Fitting an antibody to the helix and strands of PurS

The target, the phosphoribosylformylglycinamidine synthase subunit PurS from Alphaproteobacteria, poses a mixed chemical problem. Its site combines strand backbone, small hydrophobic patches and charges of both signs, so a binder must bury greasy surface without stranding polar groups.

Target sequence: MNYKIEICVKLKNDVLDPQGKAIQKAAYSMGLKNISEINQGKFFEIVIRNANNLDKAKKLASELADKLLVNKIIENYEIASVKKI

Starting antibody Fv: VH: EVQLVESGGGLVQPGGSLRLSCVASGLSLEDAAASWVRQAPGKGLEWVSAIKAYQDSTYYSDSVKGRFTISRDSSMNTLYLQMDSLRVEDTAVYFCARYGWEETEDELTLIRGFAYWGQGTLVTVSS VL: QSVVTQPPSVSAAPGQKVTISCSGGSFNIGRNYVSWYQQLPGTAPKLLIYDDNKRPSGIPDRFSGSKSGTSATLDITGLQTGDEADYYCGTYDSSTDGWVFGGGTKLTVL

Structure prediction before any mutation:
């Protein structure tokens, strides 16, 4: 069975976000002066084929995130949903 | 049926140590965020520590940083709290709590809140 | 003294509605999902509301949550004597990198 999995990846709270700060500075220069903070992350939609059930699909997604999607030194991730498609 | 069962509480002198355990059945302690939450007699809930799903990332309240260590053994489906340098103000009932999953036939959606709780274990720190 | 505040008590008659507030700041309620918990005397807490306004399976719709800015609200309609309990809000606090609960509200059903 096929499953769609949503994963959110964010920087750890104590890690600086230079891209978010650069975007906020650019927004200020464009006249968007009420934006006090921009924080950036990654979002993944993953399709897994031939998993046995929702829990097995979730487990496989966690292995993918641990090995490839996430720099564990500076980032955390959260599996938000698993849906049969 | 889902259960979280805490153990390891007891009477200990200030400066002493205890290790709390929380054994889960009917659910995995690996696949959602897990926490220790304490409640001093007659007081409200106080978050103590958490460990993220599938990750070694741990978090502590300022009141316990450097003294308490949370850990998880996924093969034993057990959450631990190592409590060192105990103080009188650590006296409380300690609950194991975990985030949940809302489940339908075709979907799991993360519940970002403590959907599961144990019944607690009492830690008394007294001379 | 939690950084997230609740009234210490509220009361109402059976069948009435009660509103419990939860006030915080931009780094907790303002940025993060709020959840609500019921604690009956002598028992562990029970999740009532998650993600600001969602009910887990098994929670009746007379419990509802909402959030505006840095304040969250739990509404309980059709009060029953069995609703007499302590109620807590909770959320993540981005400034401390930790979870925080409100101080709790004792509901009395008169």
């Amino acid at each position: 069975m096929n499953y769609k999995i949503e994963i959110c990846v964010k920087l750890k709270n104590d890690v600086l976000d230079p891209q978010g700060k650069a975007i906020q500075k650019a927004a200020y220069s464009m006249g968007l002066k009420n934006i006090s903070e921009i924080n950036q992350g990654k979002f993944f939609e993953i399709v897994i084929r031939n998993a046995n059930n929702l829990d097995k699909a979730k487990k496989l997604a966690s292995e993918l995130a641990d090995k490839l999607l996430v720099n564990k030194i500076i980032e955390n991730y959260e599996i938000a949903s698993v849906k049969k498609i | 049926e889902v259960q979280l069962v805490e153990s390891g509480g007891g009477l200990v002198q200030p400066g002493g140590s205890l290790r709390l355990s929380c054994v889960a059945s009917g659910l995995s302690l690996e696949d959602a965020a897990a926490s220790w939450v304490r409640q001093a007699p007659g007081k409200g809930l106080e978050w103590v520590s958490a460990i993220k799903a599938y990750q070694d990332s741990t978090y502590y309240s300022d009141s316990v940083k450097g003294r308490f260590t949370i850990s998880r053994d996924s093969s034993m489906n057990t959450l631990y709290l190592q409590m060192d340098s105990l103080r009188v103000e650590d006296t409380a009932v300690y609950f194991c709590a975990r985030y949940g999953w809302e489940e339908t036939e075709d979907e799991l959606t993360l519940i970002r809140g403590f959907a599961y709780w144990g019944q607690g274990t009492l830690v008394t720190v007294s001379s | 003294q939690s950084v997230v505040t609740q009234p210490p008590s509220v009361s109402a008659a059976p069948g009435q509605k009660v509103t419990i507030s939860c006030s915080g700041g931009s780094f907790n309620i303002g940025r993060n999902y709020v959840s609500w918990y019921q604690q009956l005397p002598g028992t562990a807490p029970k999740l009532l509301i998650y993600d600001d306004n969602k009910r887990p399976s098994g929670i009746p719709d007379r419990f509802s949550g909402s959030k505006s800015g840095t304040s969250a609200t739990l509404d309980i309609t059709g009060l029953q004597t069995g609703d007499e309990a302590d109620y807590y809000c909770g959320t993540y606090d981005s400034s401390t990198d930790g979870w925080v609960f409100g101080g709790g509200t004792k509901l009395t059903v008169l």

Numbering runs sequentially along each chain. Binder residues carry a VH or VL label, and all others belong to the target. Every structure and every verdict on binding here comes from computation, with nothing measured. Each variant is compared with the baseline, the best design so far.

1. What does VH R112N do? The arginine, in CDR-H3, forms a salt bridge with target E78. Result: computed binding goes down. The model finds no reliable pose, but a short, neutral asparagine presumably cannot replace that charge pair.

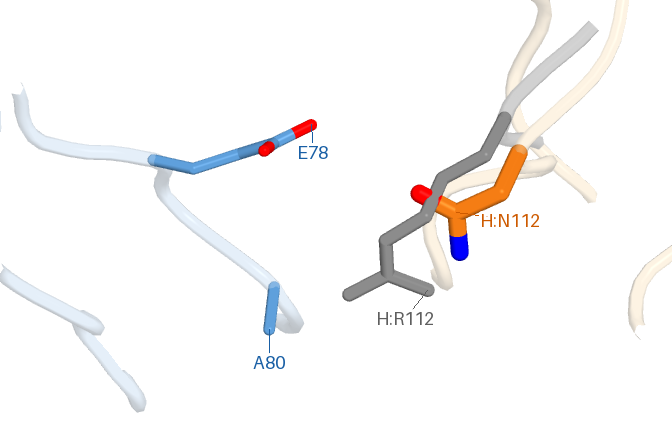
VH R112N near target E78 and A80, with the old side chain gray, the new one orange and target residues blue. In every panel, a dashed line is a polar contact in that particular model; the text follows the consensus of the predictions, so the two can differ.

2. How does VH L110A fare? This CDR-H3 leucine rests against target E78 and A80 and makes a backbone hydrogen bond with A80. Result: the variant ranks lower. Alanine keeps its hold on A80 but no longer reaches E78, suggesting that side-chain coverage matters alongside backbone pairing.

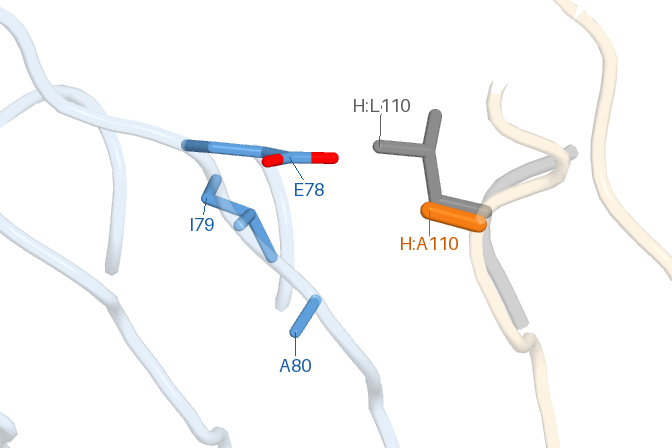
VH L110A beside target E78, I79 and A80.

3. What happens with VH E30F+D31R+E107D+L108V? In CDR-H1, VH E30 pairs with target K59, and VH D31 with K58, near the like-charged D55. In CDR-H3, VH E107 grazes the target, while VH L108 contacts L54 and K58 and pairs with the V82 backbone. Result: this is a far poorer predicted binder. No convincing pose emerges. Removing the acids facing the helix lysines may be costly, though no mutation is isolated.

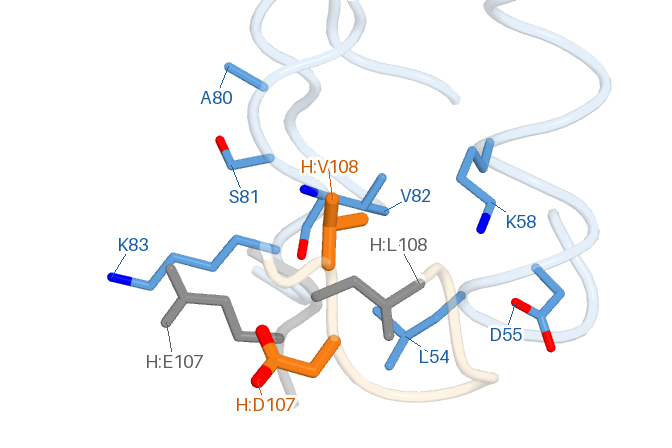
VH L108V+E107D, laid onto the earlier design's pose, with target L54, K58, V82 and K83.

4. Where does VH Y54L land? The CDR-H2 tyrosine lies against target S62 and I79, spanning helix and strand. Result: it scores below the baseline. The pose is uncertain, but leucine may lack the broad, flat face this spot favors.

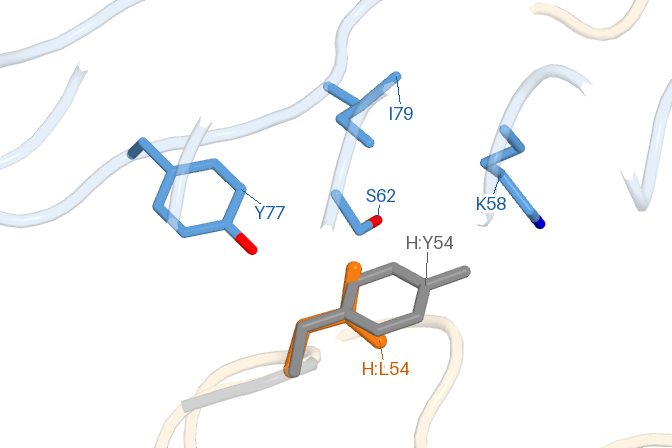
VH Y54L among target K58, S62, Y77 and I79.

5. What about VH R112K? Here lysine replaces the arginine that pairs with target E78. Result: the swap is expected to hurt. Lysine keeps the salt bridge and leans on E78, and VH Y54 gains contact with K58. Charge alone seems insufficient; arginine's wider hydrogen-bonding group may fit better.

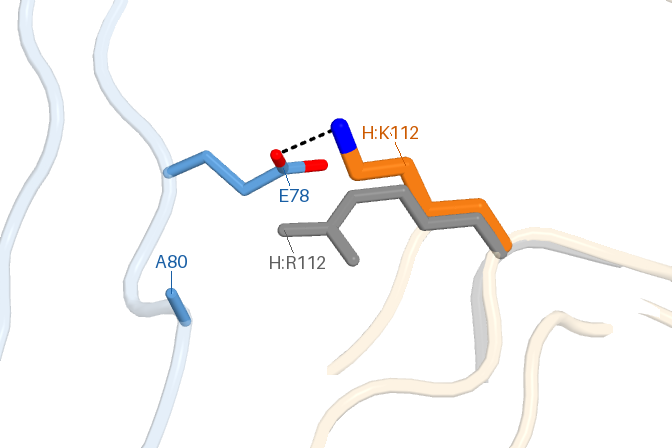
VH R112K next to target E78 and A80.

6. How does VH K52R compare? This CDR-H2 lysine sits against target N76. Result: computed binding goes up, and the variant becomes the baseline. Arginine touches the same residue. Its flat tip may suit the amide, but the contacts show no clear cause.

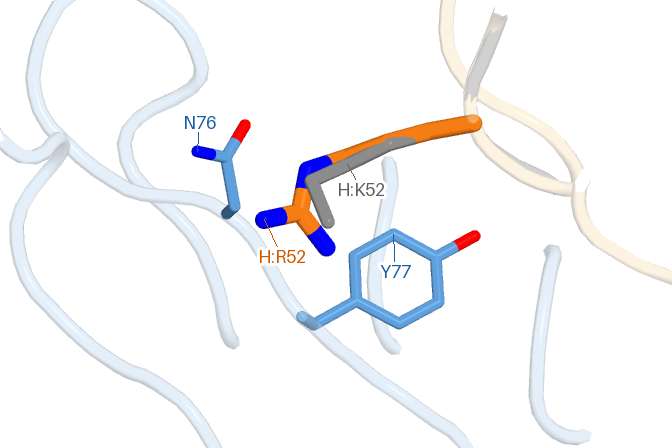
VH K52R with target N76 and Y77.

7. What comes of VH L108I? The leucine covers target L54 and K58 while its backbone bonds to V82. Result: the isoleucine variant ranks lower. It retains the backbone bond and K58 contact but trades L54 for V82, and VH D106 stops packing against K84. Branching near the backbone probably pulls bulk away from L54.

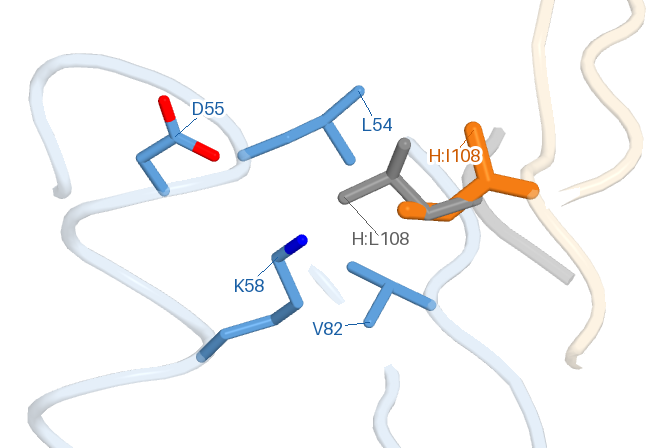
VH L108I among target L54, D55, K58 and V82.

8. Does VL D97P matter? The CDR-L3 aspartate rests on target N13. Result: computed binding is about level, so the baseline stays. Proline also touches N13, while VH Y59 loses its hydrogen bond to N76. The acid appears dispensable here.

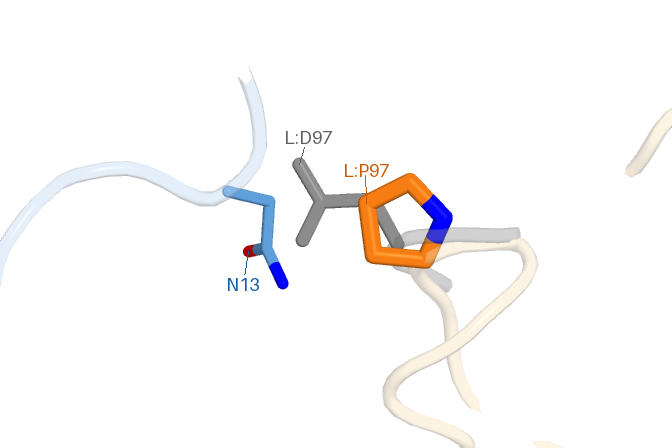
VL D97P beside target N13.

9. What does VH E105D change? This CDR-H3 glutamate only brushes target L54. Result: the variant scores about the same and is set aside. Aspartate is just as peripheral, which likely explains the indifference.

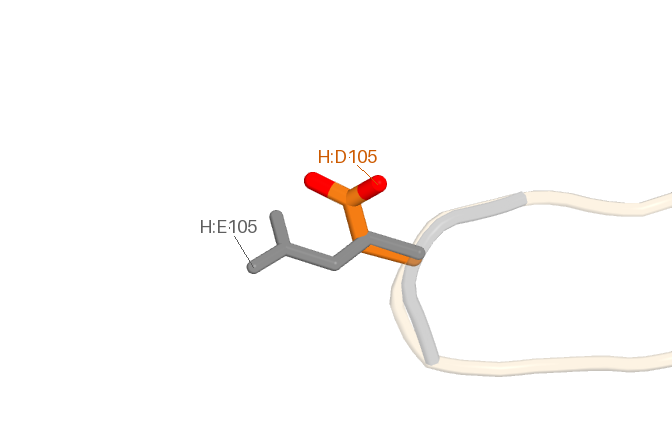
VH E105D, with no target residue close enough to draw.

10. How does VH E107S+T109R+R112S plus VL S94D perform? VH E107 now leans on target K83, VH T109 skims A80 and S81, and VH R112 pairs with E78. The VL S94 backbone bonds to N13. Result: the set is expected to hurt. Those contacts with K83, E78 and N13 fade, and VH L110 leaves E78, although VH R52 picks up a salt bridge to it. Losing VH R112 is a plausible contributor, given the earlier single mutations.

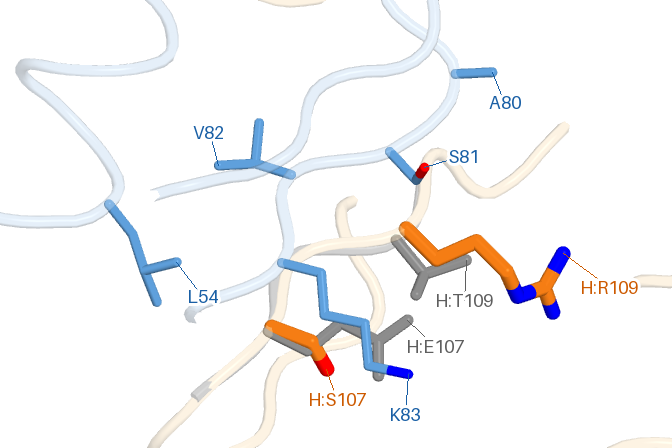
VH E107S+T109R near target A80, S81, V82 and K83.

11. What follows from VH L108W? The leucine lies on target L54 and K58, its backbone paired with V82. Result: tryptophan makes a better predicted binder and joins the baseline. It keeps the backbone bond and covers L54, V82 and K84, while VH Y54 reaches K58. The extra buried surface apparently outweighs losing the hydrogen bonds from VH S57 and VH Y59 to N76, and the VH E107 contact with K83.

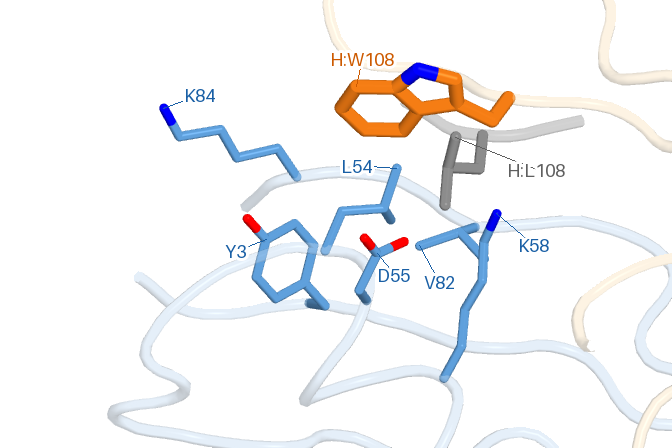
VH L108W among target Y3, L54, K58, V82 and K84.

12. What is the effect of VH E102R? This CDR-H3 glutamate has no consistent target contact. Result: computed binding goes down. Arginine finds no partner either, and VH Y59 regains its bond to N76. The contacts do not explain the drop; altered charge or loop shape might.

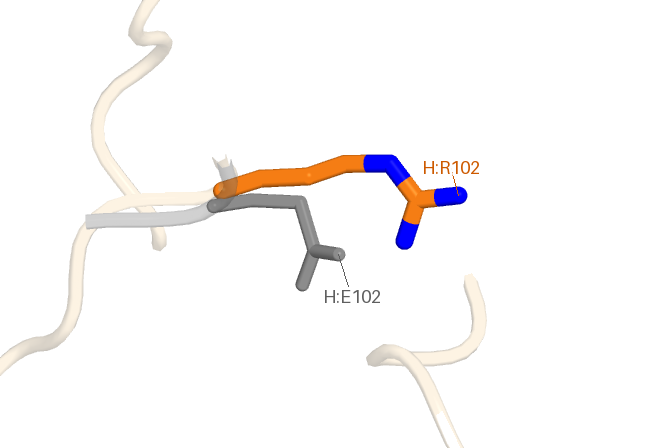
VH E102R, with no target residue near enough to show.

13. Where does VH D106E+T109D+L110Q+R112S rank? VH D106 packs and pairs its backbone with target K84, VH T109 skims A80 and S81, VH L110 covers E78 and A80, and VH R112 bridges to E78. Result: it scores far below the baseline. There is no dependable pose. Blame cannot be divided, but the set removes the leucine and arginine around E78 while adding an acid nearby.

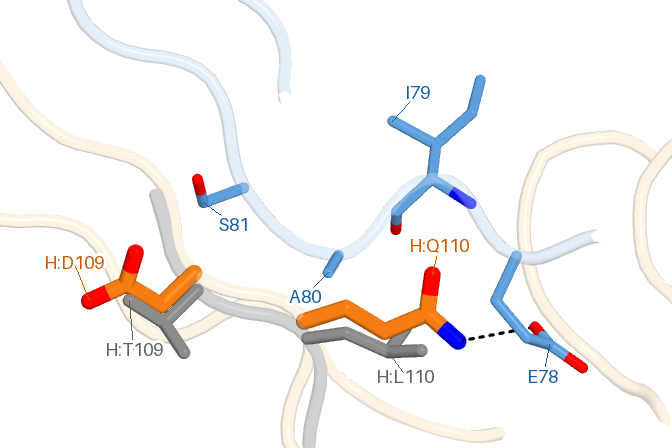
VH L110Q+T109D along target E78, I79, A80 and S81.

14. What does VH A34S+S57D+T109I plus VL S95H bring? VH A34 and VL S95 make no lasting target contact. VH S57, in CDR-H2, grazes N76, and VH T109 grazes A80 and S81. Result: the variant ranks higher, and all its mutations carry forward. VH D57 forms a salt bridge with K12 and a hydrogen bond to N76, which VH Q55 now bonds too. The other new side chains stay peripheral, and VL Y92 and VL D97 lose hydrogen bonds to N13. The aspartate is a plausible contributor but is never tested alone.

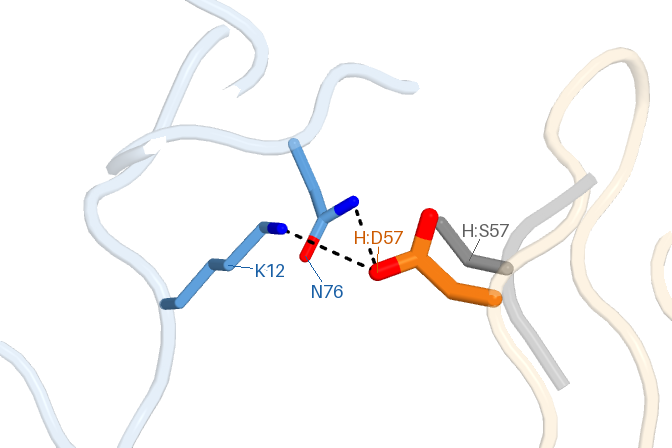
VH S57D with target K12 and N76.

15. How does VH Y54D turn out? The tyrosine now contacts target S62, Y77 and I79. Result: computed binding goes down sharply. No trustworthy pose remains. Like leucine, aspartate removes the ring, and it probably pays extra for placing a charge against hydrophobic surface.

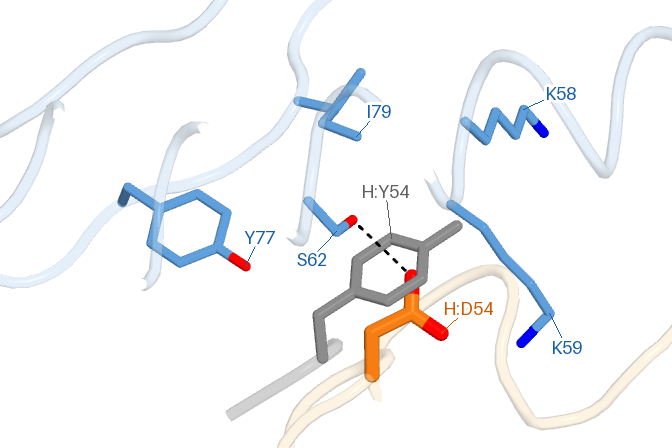
VH Y54D near target K58, S62, Y77 and I79.

16. Does VH A33P make a difference? This CDR-H1 alanine has no regular contact with the target. Result: the ranking is essentially unchanged, and the baseline holds. Proline also stays clear, and the loop seems to tolerate it. VL Y92 and VL D97 recover their bonds to N13 without evident benefit.

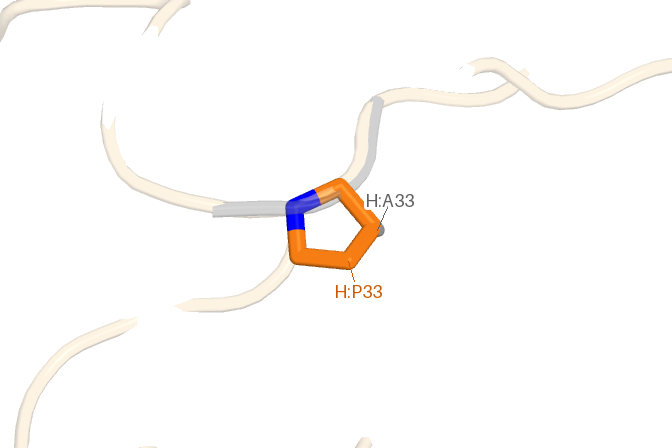
VH A33P, with no target residue within drawing range.

17. What happens with VH W101F? The CDR-H3 tryptophan sits against target I79. Result: this is a poorer predicted binder. Phenylalanine makes no stable contact, probably because it is too small. VH W108 gains K58 and I79, and VH E107 gains K83, but the VH E30 bridge to K59 and the VH Q55 bond to N76 disappear.

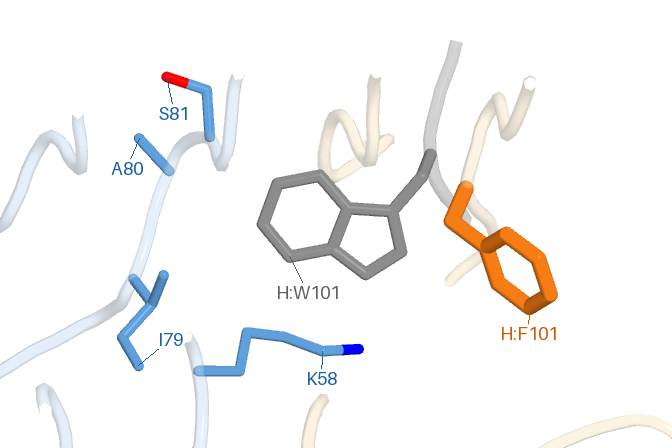
VH W101F near target K58, I79, A80 and S81.

18. How does VH L110W score? The leucine covers target E78 and A80, with a backbone bond to A80. Result: it ranks far lower. The model cannot place the complex with confidence. Since alanine also loses ground, this spot seems to need a medium side chain, and tryptophan may crowd the strand pairing.

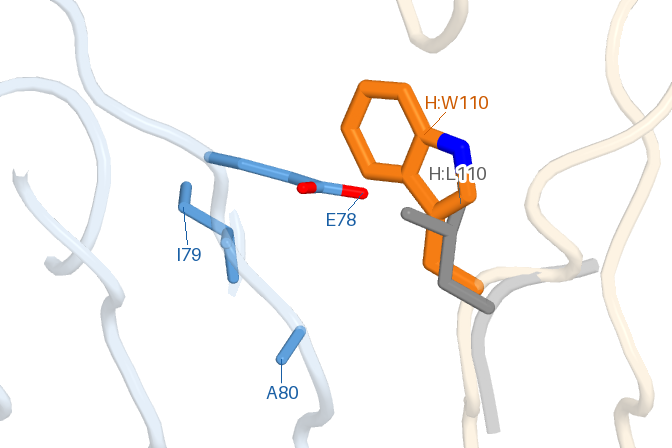
VH L110W beside target E78, I79 and A80.

The best design overall is variant 14, carrying VH A34S+K52R+S57D+L108W+T109I plus VL S95H. It is a far better predicted binder than the start, although confidence in its modelled interface is only moderate.

Final sequence: VH: EVQLVESGGGLVQPGGSLRLSCVASGLSLEDAASSWVRQAPGKGLEWVSAIRAYQDDTYYSDSVKGRFTISRDSSMNTLYLQMDSLRVEDTAVYFCARYGWEETEDEWILIRGFAYWGQGTLVTVSS VL: QSVVTQPPSVSAAPGQKVTISCSGGSFNIGRNYVSWYQQLPGTAPKLLIYDDNKRPSGIPDRFSGSKSGTSATLDITGLQTGDEADYYCGTYDSHTDGWVFGGGTKLTVL

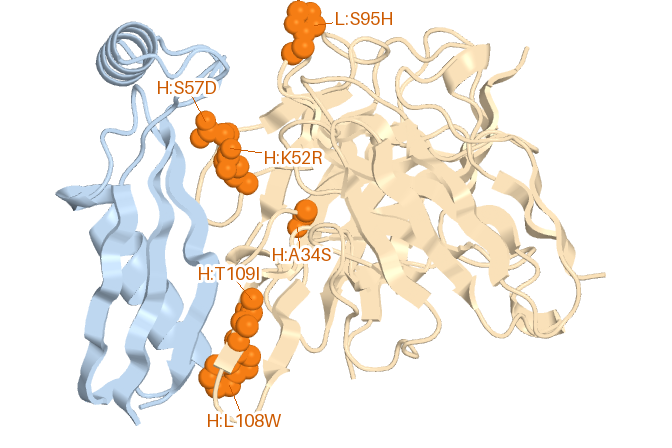
The final complex, with the target pale blue, the binder pale orange and side chains that differ from the start as orange spheres.

What does PurS want from a binder? The predictions favor a CDR-H3 whose backbone pairs with target A80, V82 and K84 through VH L110, W108 and D106. Along it, they prefer tryptophan at VH 108 over Y3, L54 and V82, leucine at VH 110, and arginine at VH 112 facing E78. Target I79 is best covered by large aromatics, VH Y54 and VH W101.

Around that core, the predictions favor arginine at VH 52 against N76. The best design also sets VH E30, D31 and D57 opposite target K59, K58 and K12, though those acids are never tested singly. VH 33, VH 105 and VL 97 tolerate the substitutions tried. The changes to avoid are shrinking the aromatics, placing an acid at VH 54, going much smaller or larger at VH 110, using isoleucine at VH 108, replacing VH R112 even with lysine, and putting arginine at VH 102.